# A nanobody against a ketosteroid isomerase-like protein

The surface this nanobody covers is a patch of helices and neighbouring loops on a ketosteroid isomerase-like protein from Actinomycetes, where hydrophobic side chains lie beside charged ones. All structures and binding outcomes here are computed, not measured.

Target sequence: MSGGIEAVADRFFAAVSTGDVETLEAIYRDDVAVWHNYDDVSQSKAESIRLLGWLTRKVGPLNYVEVRRLVLADGFIQQHVVEVAAAAGDPIRMPAMLRVYCDAEQVSRIEEYVDPTPINSLIPAT

Starting nanobody: EVQLVESGGGLVQPGGSLRLSCAASGRMISFLILAWYRQAPGKGRELVAGISPLEDTGYADSVKGRFTISRDNAKNTLYLQMNSLRPEDTAVYYCAAFLGFGPKILRIGARYFHYWGQGTLVTVSS

Here is the predicted structure of the unmutated complex.
Amino acid sequence: MSGGIEAVADRFFAAVSTGDVETLEAIYRDDVAVWHNYDDVSQSKAESIRLLGWLTRKVGPLNYVEVRRLVLADGFIQQHVVEVAAAAGDPIRMPAMLRVYCDAEQVSRIEEYVDPTPINSLIPAT
Amino acid sequence: EVQLVESGGGLVQPGGSLRLSCAASGRMISFLILAWYRQAPGKGRELVAGISPLEDTGYADSVKGRFTISRDNAKNTLYLQMNSLRPEDTAVYYCAAFLGFGPKILRIGARYFHYWGQGTLVTVSS
């Protein structure tokens, strides 16, 4: 199981990238808690999956670049930049840091630190 | 980048009704988490109601069944219908917008909302 956490991490971000609901259903424990630095109360499994599906439909795939991962006994820490394609010009970039609690099979908790405001350039102007 | 302007406040007797409006400009509100907050004299700002891009709504316990949050994406306007008003509803009401993800509005702390209106005063007194 020494590479199991790495495999869960790789599978998780691949699923989030494309809004792969079926894979997310399998990877998340039923009692998973997904927290962001702007949340007072964590998202449930159903809430997180619904939001990620909606997001990828609205903005397309989330690409993870500049990835740095530190594996821990109970999960991993990952720093990365989330990139989203723009209609014109350079991609939208959102630097983020996550502490993910998982075993070799499933994710039990996510703590994500991110400023999501750059995605607003994809929101149509009035 | 997003401007919010509240209107519709005023003086009303207990048991009365008011409808608050929040006109948004700069960006389409259909992609935003939107909320009404209020601040009574000498008190902190408290969440009243919120609505997500996924149309999930949330209400403070003190207003459930009396207040209804809604949006009109074509008019780029957020509303708060306030019925059965009580003296304790007296406050300055603020419209706020969050440029991120979250399916439950009651999860996001006030300090994380990026855009705020100037407020509109509601006074409920006999």

Numbering is sequential along each chain and follows no antibody scheme. Substitutions are always in the binder, and each mutant is compared with the working design, the best so far.

## R111K

Q: By the best estimate, does R111K strengthen, weaken or preserve binding?

A: Preserves it, by this prediction. In CDR3, R111 only grazes target D40, and lysine keeps the charge without a lasting contact, so little seems to be at stake. The working design keeps arginine.

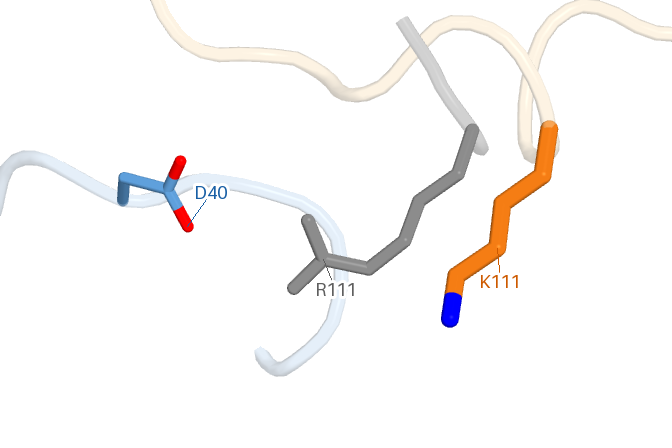
R111K beside target D40, with the old side chain gray, the new one orange and the target blue. Throughout, dashed lines are the polar contacts of just the one model drawn; the text follows the consensus of the predictions, so the two can differ.

## F101W and R107K

Q: Do F101W and R107K leave affinity intact?

A: Yes, predicted affinity is intact. In CDR3, F101 lies against target L51, L55 and I119. Tryptophan trades L51 for target M94 and loses a backbone hydrogen bond to target Y38. K107, like arginine, touches target V41 and bonds backbone to backbone with D40. Both preserve the side chain's character, and neither is kept.

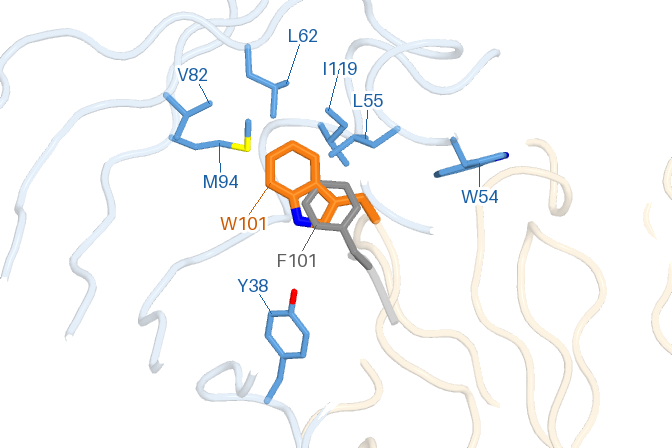
F101W among target Y38, L55, M94 and I119.

## F101K and R107F

Q: Good or bad for binding: F101K with R107F?

A: Very bad, the prediction says, and no reliable pose emerges. Burying a charged lysine among target L51, L55 and I119 is probably costly, though R107F, beside target V41, may contribute.

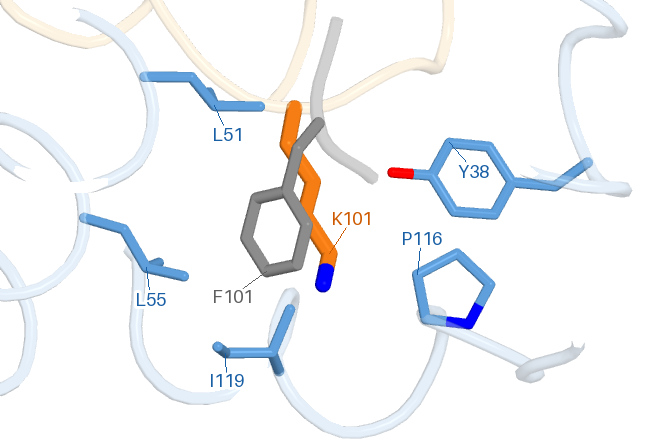
F101K with target Y38, L51, L55 and I119.

## F101W

Q: Does F101W alone improve binding, or is it a liability?

A: Neither; it is predicted to be neutral. Here tryptophan retains the backbone bond to target Y38 and contacts L55, V82, M94 and I119. This hydrophobic pocket appears to accept either aromatic ring. F101 stays.

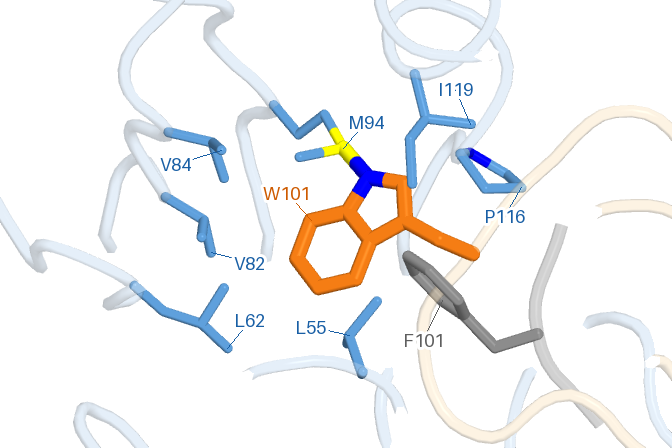
F101W near target L55, V82, M94 and I119, with the old binder laid onto the new pose.

## L54Q and F101W

Q: Do L54Q and F101W confer improved recognition of the target?

A: No, predicted recognition worsens, and the pose is uncertain. In CDR2, L54 rests against target R50, L51 and W54. Since F101W alone is neutral, the likely cause is glutamine, a polar replacement at a largely hydrophobic contact.

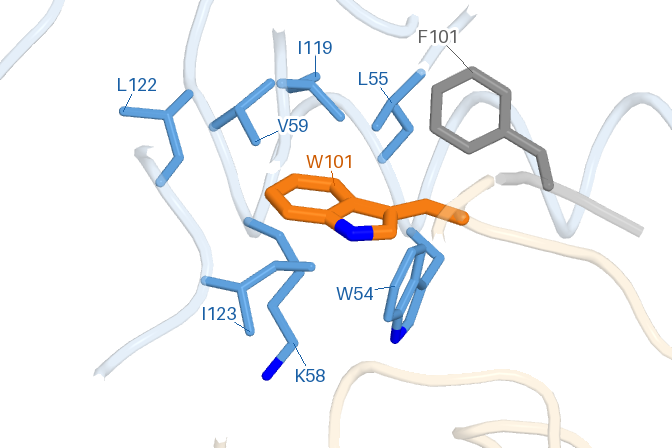
F101W with target W54, L55, I119 and I123.

## L32V and L54Y

Q: Are L32V and L54Y expected to strengthen, weaken or preserve binding?

A: Weaken it, by this estimate, with no dependable pose. L32 in CDR1 only brushes target I123. Tyrosine may be too bulky for leucine's place against target L51 and W54, but the two effects cannot be separated.

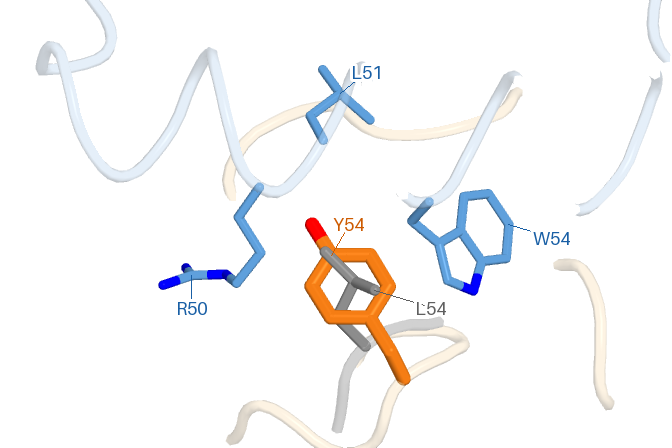
L54Y with target R50, L51 and W54.

## P103R and H114Y

Q: Does affinity remain intact with P103R and H114Y?

A: No, predicted affinity drops. In CDR3, P103 sits against target Q43 and E47, while H114 hardly reaches target T117. Losing proline's rigidity might unsettle the loop, though the mutant gives no trustworthy pose to check.

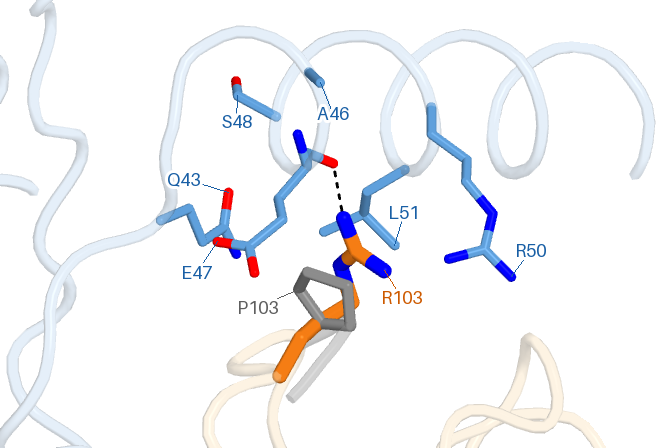
P103R with target Q43, E47 and L51.

## F31I and G102F

Q: Are F31I and G102F good or bad for binding?

A: Bad, as modelled, and the binder's placement is unclear. F31 in CDR1 contacts target K58, I123 and P124, and G102 in CDR3 skims target Q43 and L51. Either losing the first ring or crowding in the second could be responsible.

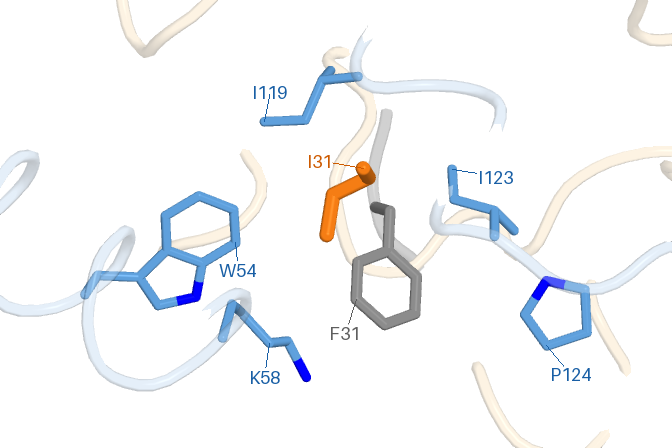
F31I with target K58, I123 and P124.

## Y112S

Q: Does Y112S improve binding, or is it a liability?

A: It improves predicted binding. In CDR3, Y112 hydrogen-bonds to the backbone of target N37 and leans on Y38, whereas serine holds no steady contact.

The pose shifts. Binder F31 gains target V59 and N120, and binder K104 bonds to the backbone of target S42, while binder G26, R27 and M28 lose contacts with the target's tail. The smaller residue may let the binder settle more favorably. Y112S enters the working design.

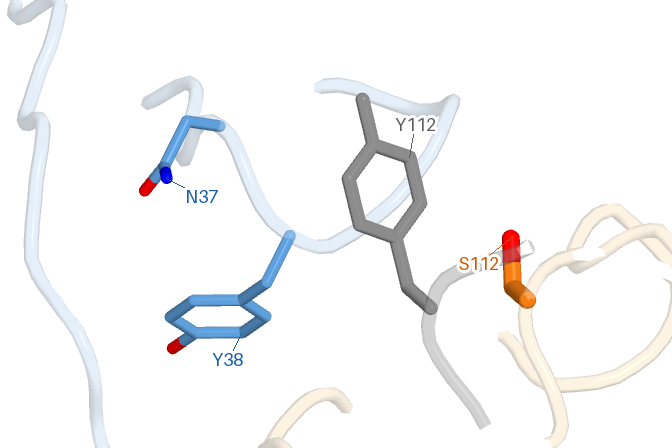
Y112S beside target N37 and Y38.

## F31G and R107Q

Q: Do F31G and R107Q confer improved recognition?

A: Yes, predicted recognition improves. Position 31 gives up ring contacts with target W54, K58, V59 and N120 for a backbone hydrogen bond to N120. Q107 settles against target V41, which arginine now only grazes.

Binder S30 and framework N73 gain bonds to the target backbone at I123 and A125 respectively, although binder F101 loses target L55 and binder I108 loses target D39. Glycine may let CDR1 approach more closely, but neither substitution is tested alone. Both are carried forward.

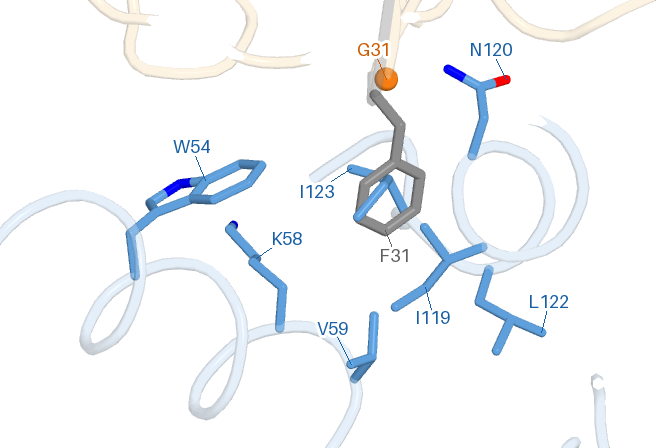
F31G with target W54, K58, V59 and N120.

## P103F and I108P

Q: What is the best estimate for P103F with I108P: stronger, weaker or preserved binding?

A: Weaker, by this prediction. In CDR3, F103 keeps target E47 but exchanges Q43 for L51, and P108 loses isoleucine's faint touch on target D39 and V41. Binder L32 gains target N120, but binder R111 loses a salt bridge to target D40. Moving a proline may distort the loop.

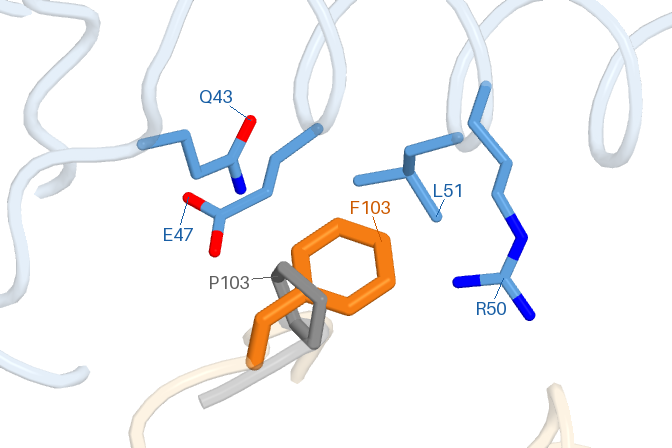
P103F with target Q43, E47 and L51.

## K104E and S112W

Q: Do K104E and S112W leave affinity intact?

A: No, predicted affinity drops sharply, leaving no convincing pose. K104 in CDR3 forms a salt bridge with target E47, which glutamate would probably repel. Tryptophan also restores bulk near target Y38, where trimming to serine helps.

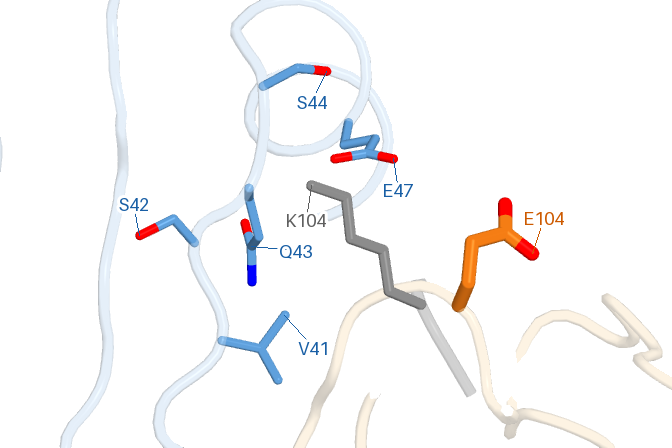
K104E laid onto the earlier design's pose, near target V41, S42 and E47.

## S30F and K104L

Q: Good or bad for binding: S30F with K104L?

A: Very bad, by prediction, with the pose unresolved. Leucine cannot reproduce lysine's salt bridge to target E47, and phenylalanine lacks serine's hydroxyl beside the backbone of target I123. Either loss of polarity could matter.

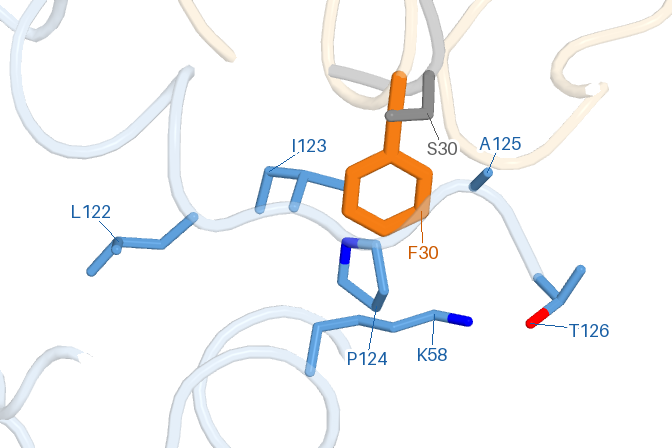
S30F laid onto the earlier design's pose, near target I123, P124 and A125.

## D56R and L99N

Q: Do D56R and L99N improve binding, or are they a liability?

A: They are a large predicted liability, and no firm pose results. D56 in CDR2 pairs with target R50, so arginine would bring like charges together. In CDR3, asparagine may also fit less well than leucine against target T117 and N120.

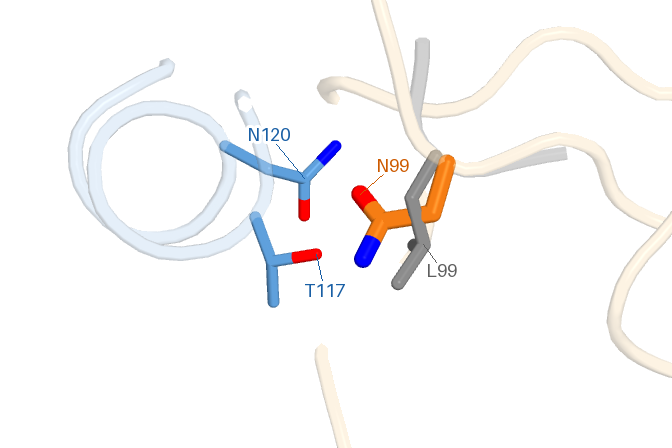
L99N laid onto the earlier design's pose, near target T117 and N120.

## S30Y and G31N

Q: Do S30Y and G31N confer improved recognition?

A: No, predicted recognition worsens greatly. Y30 keeps the bond to the backbone of target I123 and spreads over I123, P124 and A125, while N31 hydrogen-bonds to target N120. Binder N73 loses its hold on target A125. Larger residues may push the framework away, but the contacts do not readily explain so large a drop.

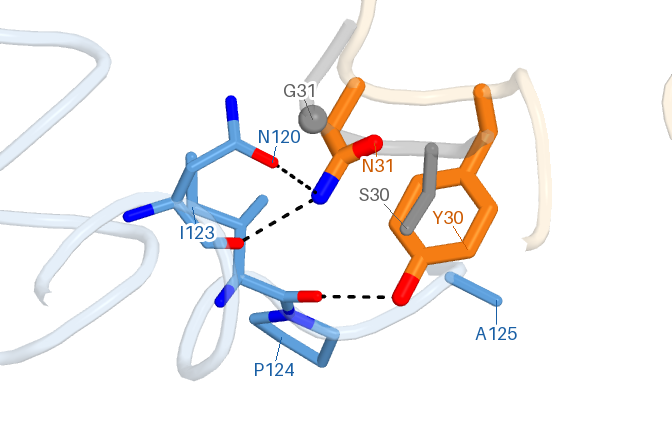
S30Y and G31N with target N120, I123, P124 and A125.

## L54I and F98Y

Q: Are L54I and F98Y likely to strengthen, weaken or preserve binding?

A: Weaken it greatly, by this computed estimate. I54 still meets target R50, L51 and W54, and Y98 in CDR3 adds hydrogen bonds to the backbone of target Y38 and D39. Target L51 passes from binder F101 to P103, and binder R111 loses its salt bridge to target D40. These modest changes leave the size of the loss unexplained.

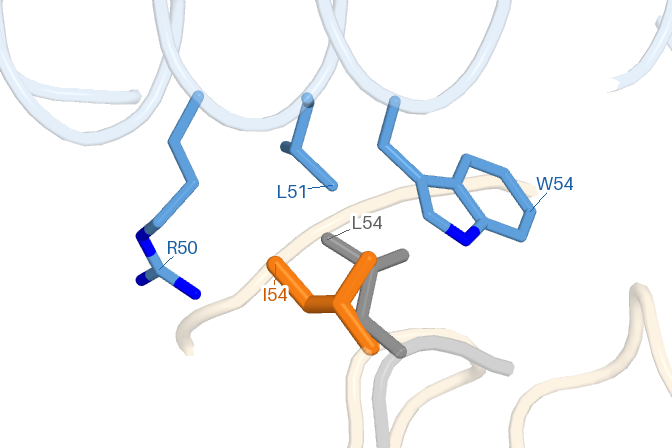
L54I with target R50, L51 and W54.

## L99V and G102S

Q: Do L99V and G102S leave affinity intact?

A: No, predicted affinity actually increases, by a large margin. In CDR3, V99 keeps leucine's contacts with target T117 and N120, and S102 hydrogen-bonds to target D39, which glycine scarcely reaches. Binder R27 gains a bond to the backbone of target N120, and binder S30 moves its packing from target A125 to I123.

Binder F101 loses target L51, and the bridge from binder R111 to target D40 breaks here too, so neither seems essential. The new hydrogen bonds plausibly help, but the credit belongs to the pair, and both are kept.

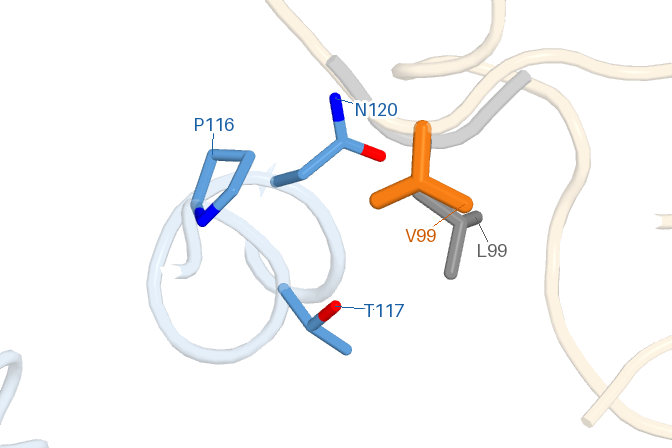
L99V with target P116, T117 and N120.

## The resulting design

The best design carries F31G, L99V, G102S, R107Q and Y112S. It is predicted to bind far better than the start, with a confidently modelled interface.

Final sequence: EVQLVESGGGLVQPGGSLRLSCAASGRMISGLILAWYRQAPGKGRELVAGISPLEDTGYADSVKGRFTISRDNAKNTLYLQMNSLRPEDTAVYYCAAFVGFSPKILQIGARSFHYWGQGTLVTVSS

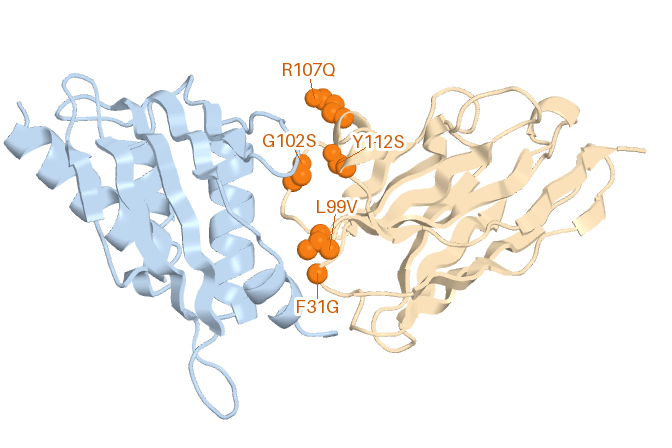
The final complex, with the target pale blue, the binder pale orange and side chains that differ from the start as orange spheres.

## What this target wants from a binder

The predictions favor an aromatic residue at binder position 101, facing target L55 and I119, supported by leucine at 54 against target L51 and W54, phenylalanine at 98 and proline at 103. They also favor complementary charges, with binder D56 opposite target R50 and binder K104 opposite target E47.

Elsewhere on the binder they favor small side chains: serine at 30 and glycine at 31 along the target's C-terminal stretch, valine at 99 together with a hydrogen-bonding serine at 102, and serine at 112.

They disfavor mutants with lysine at 101, reversed charges at 56 or 104, bulky rings at 30, or replacements for L54 or P103. These warnings come from paired substitutions, so blame on any one position remains an inference.